# Designing a minibinder for a LytTR family protein

How can a helical binder grip a patch of strands and loops where aromatic and aliphatic side chains lie beside lysines and exposed backbone? It must cover the nonpolar surface while finding partners for any polar groups it buries. This is the problem posed by our target, a LytTR family DNA-binding domain-containing protein from Eubacteriales.

Target sequence: MQTGFGSFFENDLCLPAHKFPINVNRTIILLDIRQIVYIETCCRSCIIHTVSRDYTENQLLGEYEKRLSSCGFYRIHKSYLINLNYISEMFPWANNSMAVKMQGFEKEILPVGREKIKQFKQIIGV

Starting binder, 92 residues: NEENSAEEKSPEEMEEIWKEIKGGNLESFDMFLKLLKASGKLSDDSVNELMSDVIGYAEIELRDEGFSPDDREEKLKELLKELEKRWKEFRQ

Computed backbone of the complex, before any changes:
Amino acid sequence: MQTGFGSFFENDLCLPAHKFPINVNRTIILLDIRQIVYIETCCRSCIIHTVSRDYTENQLLGEYEKRLSSCGFYRIHKSYLINLNYISEMFPWANNSMAVKMQGFEKEILPVGREKIKQFKQIIGV
Amino acid sequence: NEENSAEEKSPEEMEEIWKEIKGGNLESFDMFLKLLKASGKLSDDSVNELMSDVIGYAEIELRDEGFSPDDREEKLKELLKELEKRWKEFRQ
């Protein structure tokens, strides 16, 4: 529940626009959070997969996790932060593991880290 | 709380990790073959997609455990050959 005038002001600057600034080759690009499907690590960078195209930013996955955790994103693995609204399929795997596929990226199977499985199942109701 | 080094995992430990990864993925493959058959979706296309999924999952597991790119390529080729063998036996 919103509890105060201060909470409202802090969220107003970000919520109405759904804008997510990233820095790509010294250019600031304003992404629409609702179009981000998932983010993965790649060497020292992260690849941001959206419904239209990929972006690469020199940033840690943990920083995206901090910025997006309240927006329906969940870190399923040390290398993957996914938008829960874009899960296409979920699979059980051997050794009580799980994997997911994301909408528009069904050629890529993404593992759910063992330590994440319990909470992930709770979040999605399985 | 010091970082782990490459020397922490012996060749024997890496081989055991590979055996567990291979076995688990073969088990998952066998399970999904049976599910495809039971649901009437068994075909060369669906099984090829399943093989790609199993290989992709195993590749990520191998990266997580610190296998080198060359080792991963070798292990994934071994796994793929085994998947193809199991598919041939299953569809007879």

All structures and binding effects here are predicted by models, and none is an experimental finding.

The binder's helix 1 meets target residues F91, W93 and A94, while helix 2 runs from K101 past W93 and P111 to H77 and K78. Each step mutates the incumbent, meaning the best design so far, and is compared with it. Mutations are always in the binder.

## Step 1

What does V54→A + I60→L do to the starting design?

Predicted affinity decreases sharply. In helix 2, V54 rests against target W93, and I60 against target Y80 and P111. The variant cannot be placed reliably, so its contacts are unknown. Alanine removes nonpolar bulk and leucine shifts a branch point, either of which could loosen the fit.

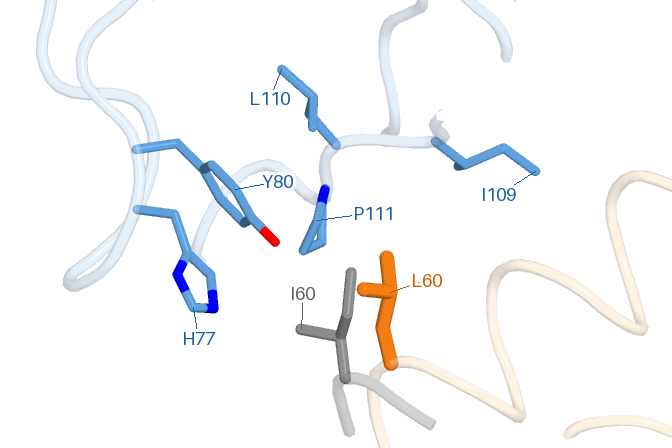
I60→L near target Y80 and P111, with the old side chain gray, the new one orange and target residues blue. The close-ups each come from a single predicted structure, whose polar contacts are dashed; the discussion ignores those that don't recur across predictions.

## Step 2

How does Y57→H + D64→E compare, again in helix 2?

It is a far poorer predicted binder, with no dependable binding mode. Y57 lies against target W93, A99 and P111, a nonpolar patch that may not suit the more polar histidine. D64 hydrogen-bonds to target H77 and forms a salt bridge with K78. Glutamate keeps the charge, but its extra carbon could misplace it.

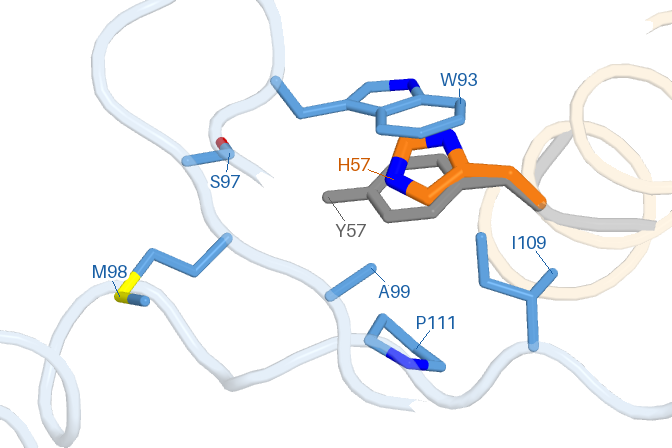
Y57→H near target W93, A99 and P111, overlaid on the earlier design's pose.

## Step 3

What follows from D53→W + Y57→L?

The variant underperforms badly in silico, and its position is uncertain. D53, in helix 2, pairs with target K101 and touches I109. Tryptophan gives up that charge and needs much more room, while leucine at 57 has less reach toward target W93, A99 and P111. Either could be responsible.

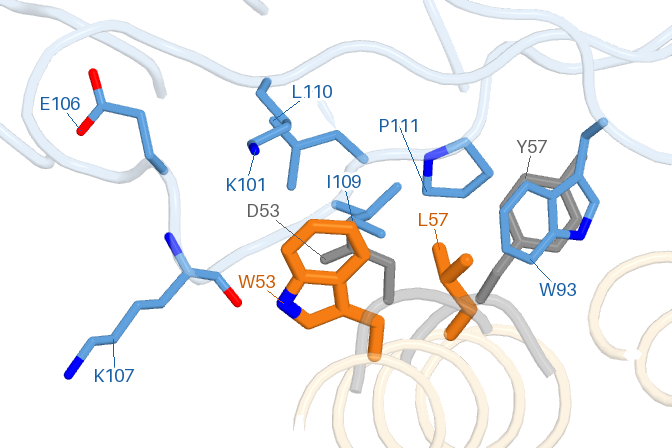
Y57→L + D53→W near target W93, K101, I109 and P111.

## Step 4

In helix 1, what is the effect of E27→A + M31→F?

The predicted effect is strongly negative. E27 leans on target A94, and M31 only grazes target P92. These modest contacts do not explain so large a loss, and the variant yields no trustworthy complex to inspect.

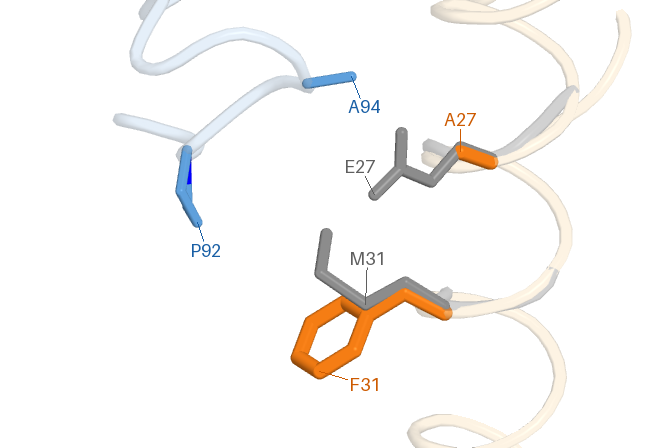
E27→A + M31→F beside target P92 and A94, overlaid on the earlier design's pose.

## Step 5

How does the binder fare with G24→V + D53→S?

It is expected to be a much weaker binder, and it docks without certainty. G24, in helix 1, just brushes target A94 and N95, where valine may be crowded. Serine at 53 cannot form the salt bridge to target K101, a loss shared with the tryptophan of step 3.

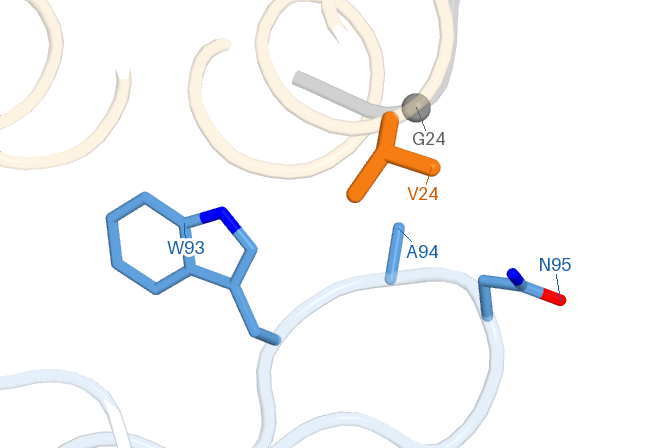
G24→V near target W93, A94 and N95.

## Step 6

What happens with M31→V + G56→M?

Predicted affinity decreases, and the binding mode is unresolved. Both original residues are marginal at the interface: M31 skims target P92, and G56, in helix 2, skims target I109. Valine is less favorable in a helix and methionine adds bulk, but the known contacts do not identify a cause.

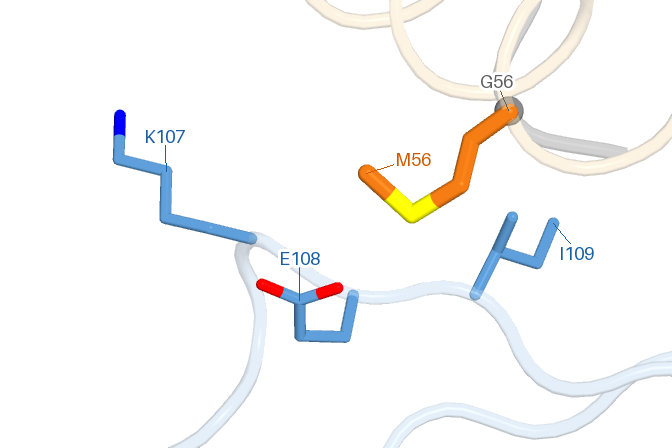
G56→M beside target K107, E108 and I109.

## Step 7

Where does I60→L + D64→T leave the design?

It is a much poorer predicted binder, again without a reliable placement. Threonine removes the charge that pairs with target K78 and may not reach H77. Leucine at 60, facing target Y80 and P111, repeats a mutation from step 1. That makes it a suspect, although its partner could explain each loss.

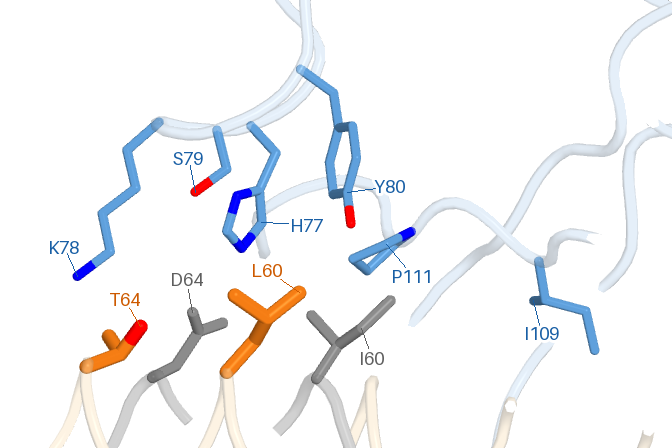
I60→L + D64→T near target H77, K78, Y80 and P111.

## Step 8

What does G56→Q + Y57→F do in helix 2?

Predicted affinity increases greatly, and this variant becomes the incumbent. Where glycine offers almost nothing, Q56 lies against target I109 and hydrogen-bonds to the backbone of K107 and I109. A glutamine amide can both donate and accept hydrogen bonds, which suits an exposed loop.

F57 keeps the tyrosine's contacts with target W93, A99 and P111, so the hydroxyl appears dispensable. The new bonds make Q56 an attractive explanation, but shedding a polar group on a nonpolar patch could also help.

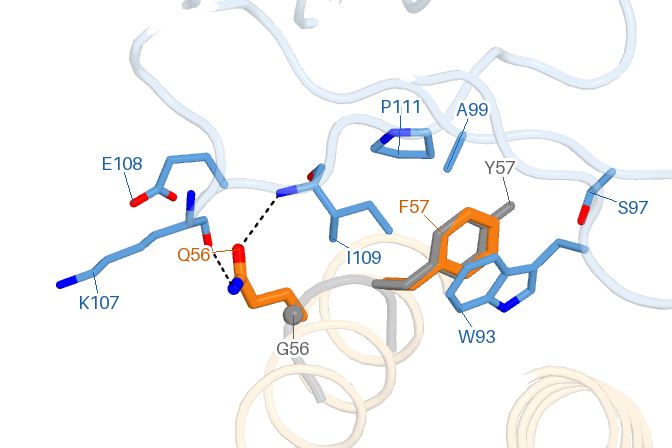
Y57→F + G56→Q near target W93, A99, K107, I109 and P111.

## Step 9

With Q56 and F57 in place, how does E20→Y + S28→Q in helix 1 compare?

It underperforms in silico. E20 hardly reaches target N95, whereas Y20 rests against it and hydrogen-bonds to it through the binder's backbone. Q28, like serine, touches target W93 and bonds to the A94 backbone, and F57 gains contact with target I109.

However, binder E27 and M31 lose their contacts with target A94 and P92, respectively. The larger side chains may displace helix 1 enough to outweigh the gains.

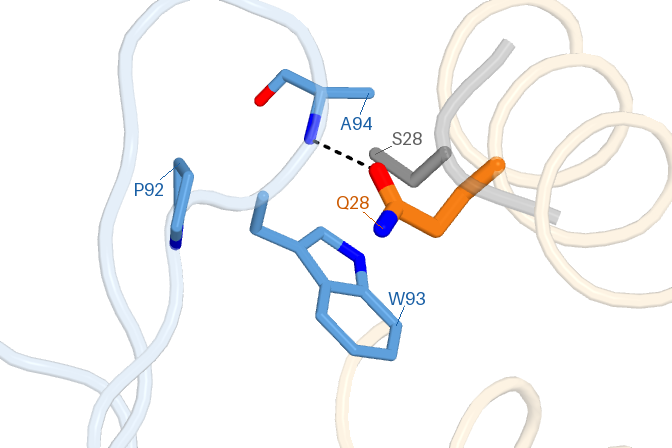
S28→Q beside target P92, W93 and A94.

## Step 10

What is the result of F32→Y + F57→M?

The predicted effect is positive, so both mutations pass into the new incumbent. In helix 1, Y32 preserves the ring's contacts with target F91 and W93 and adds a hydrogen bond to the P92 backbone, presumably through its hydroxyl.

M57 retains target W93, A99 and P111 and also reaches I109, perhaps because a flexible chain follows this uneven surface well. Binder M31 loses contact with P92, evidently a tolerable cost. The gain cannot be divided between the mutations.

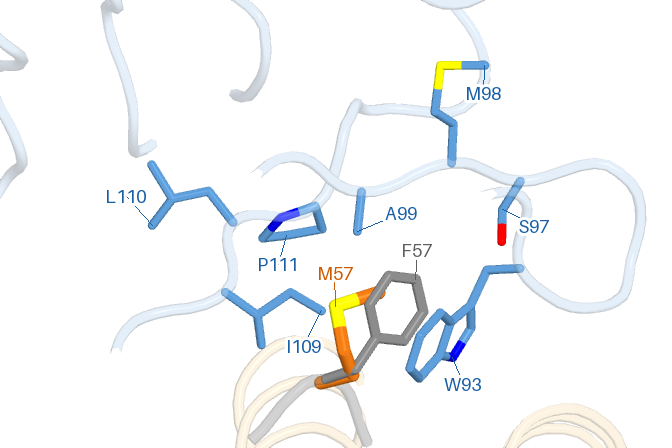
F57→M among target W93, A99, I109 and P111.

## Step 11

How does V54→F + I60→T fare against the design carrying Y32, Q56 and M57?

It is expected to be a weaker binder. F54 still meets target W93, but the smaller, polar T60 keeps only P111 and loses Y80.

Contacts around target W93 also rearrange. Binder N25 loses its hydrogen bond to it, D53 now touches it, and S28 leaves it for target A94, which E27 no longer contacts. The bulky phenylalanine may be disturbing how both helices sit.

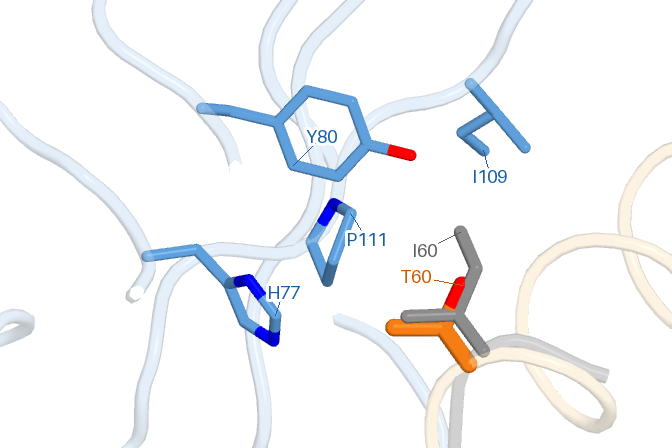
I60→T near target Y80 and P111.

## Step 12

What comes of E20→R + D64→Y?

Predicted affinity decreases. R20 trades a faint contact with target N95 for a position near target R114, where like charges probably repel. Y64 still touches target K78 but loses the salt bridge and the hydrogen bond to H77. Binder I60 also parts from target Y80, so either mutation could be costly.

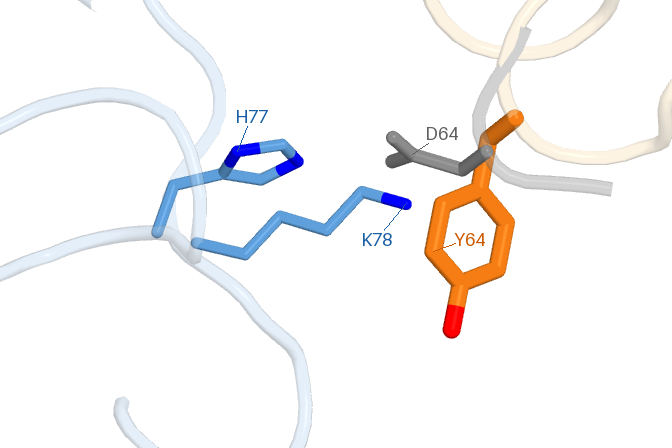
D64→Y beside target H77 and K78.

## Step 13

What about D53→I + I60→T?

This is a far poorer predicted binder. I53 touches target W93 and I109 but cannot pair with K101. T60 keeps target P111 and exchanges nonpolar contact with Y80 for a hydrogen bond. The loss exceeds that of step 11, which also has T60, suggesting that extra hydrophobic contact at 53 is a poor substitute for charge.

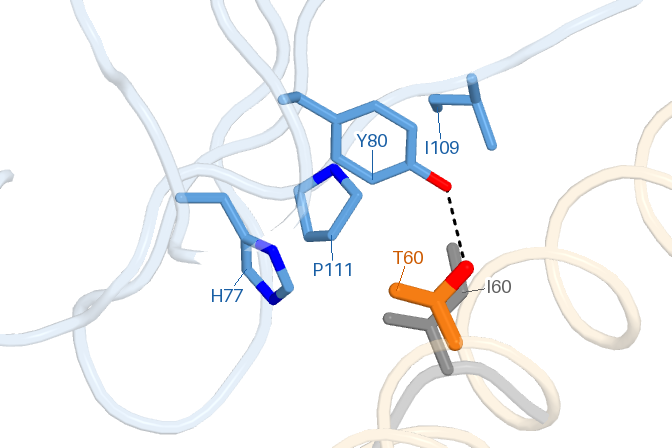
I60→T with target H77, Y80, I109 and P111.

## Step 14

How does the design respond to E20→Y + D64→H?

The predicted effect is negative. Y20 again settles against target N95. H64 touches and hydrogen-bonds to target K78, but the salt bridge and the bond to H77 disappear. A mostly neutral histidine is plausibly a weaker partner for lysine, though Y20, also present in step 9, may contribute.

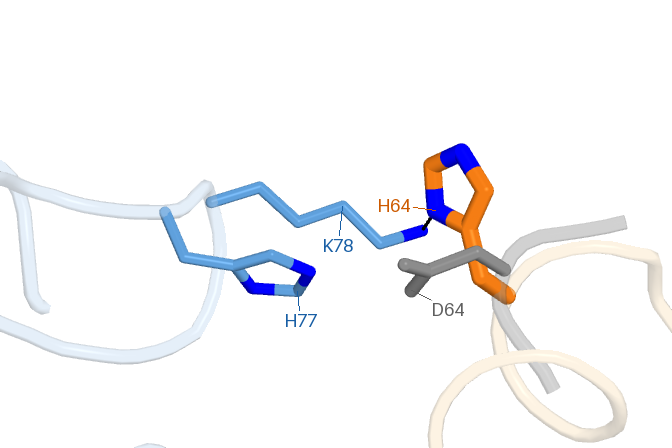
D64→H beside target H77 and K78.

## Step 15

What does Q56→L + I60→A do?

Predicted affinity decreases steeply, and the complex is no longer well defined. Leucine's side chain cannot make the hydrogen bonds that Q56 offers the backbone of target K107 and I109. Alanine is probably too short to cover target Y80 and P111. Neighboring holds on helix 2 may thus weaken together.

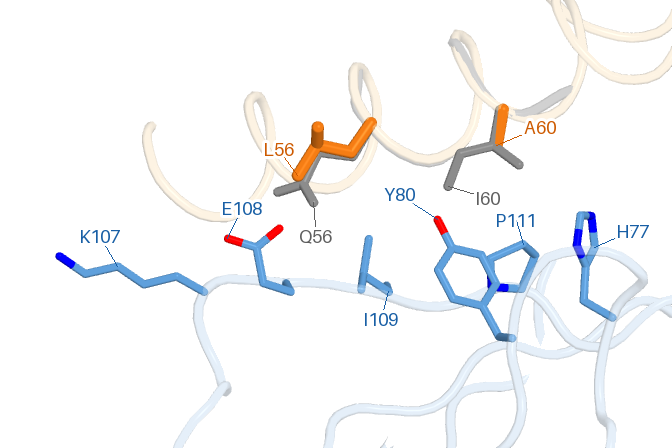
Q56→L + I60→A near target Y80, K107, I109 and P111, overlaid on the earlier design's pose.

## Step 16

How does S28→V + D64→N compare?

It underperforms by a wide margin in silico. V28 touches target W93 and A94 but lacks serine's hydrogen bond to the A94 backbone. N64 keeps the bond to target H77 yet loses K78 entirely. Binder E27 and I60 also release target A94 and Y80, respectively. Similar size apparently does not make up for the missing hydroxyl and charge.

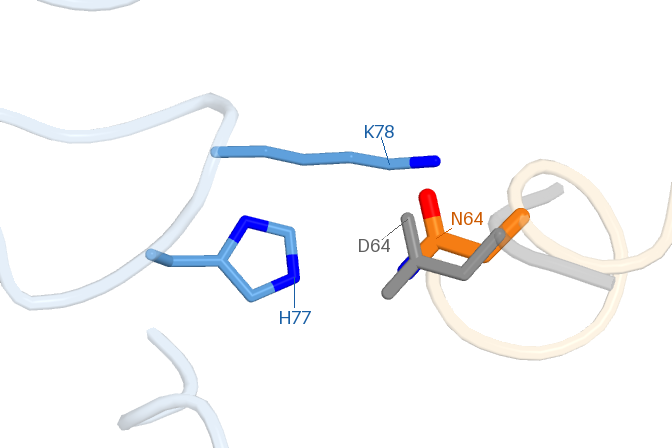
D64→N beside target H77 and K78.

## Step 17

What is the effect of E49→F + I60→Y in helix 2?

The variant is expected to be a much weaker binder. The incumbent's E49 forms a salt bridge with target K101, whereas F49 finds no lasting partner. Y60 keeps target Y80 and P111 and adds a hydrogen bond to Y80. The lost charge pair is the more visible explanation, although the larger ring at 60 could also fit poorly.

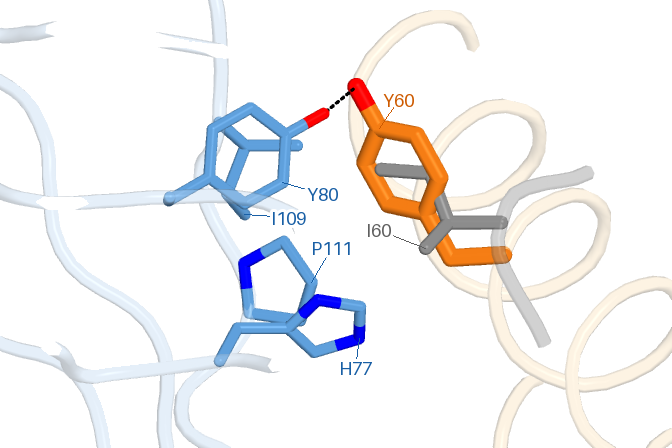
I60→Y near target Y80 and P111.

## What this target wants

The best design is that of step 10, which differs from the start by F32→Y + G56→Q + Y57→M. It is a far better predicted binder than the start, and its interface is modelled with confidence.

Final sequence: NEENSAEEKSPEEMEEIWKEIKGGNLESFDMYLKLLKASGKLSDDSVNELMSDVIQMAEIELRDEGFSPDDREEKLKELLKELEKRWKEFRQ

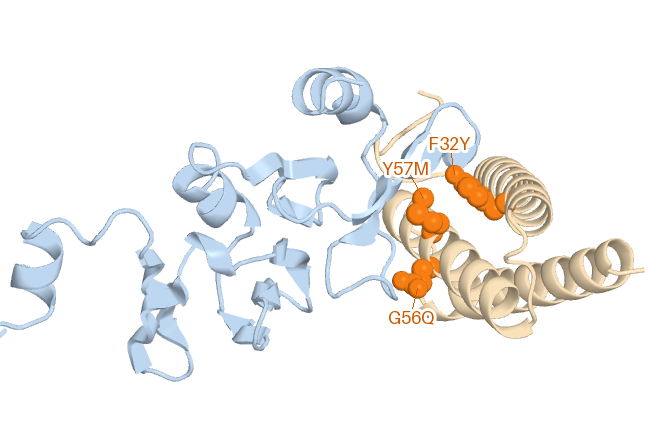
The final complex, with the target pale blue, the binder pale orange and side chains that differ from the start as orange spheres.

The predictions favor a closely fitted nonpolar center. Binder Y32 covers target F91 and W93, V54 meets W93, M57 spans W93, A99, I109 and P111, and I60 covers Y80 and P111. Position 57 does well with methionine or phenylalanine, while every variant replacing V54 or I60 fares worse.

Around that center, they favor neutral hydrogen-bonding side chains. Binder N25 bonds to target W93, while S28, Y32 and Q56 engage the target backbone at A94, P92 and K107/I109, respectively. They also favor acids opposite the lysines: binder E49 and D53 for target K101, and D64 for K78 and H77.

The changes to avoid appear to be removing those acids, lengthening D64, putting purely nonpolar side chains at 28 or 56, crowding target W93, and placing positive charge near target R114. Because every step pairs mutations, these individual preferences remain inferences.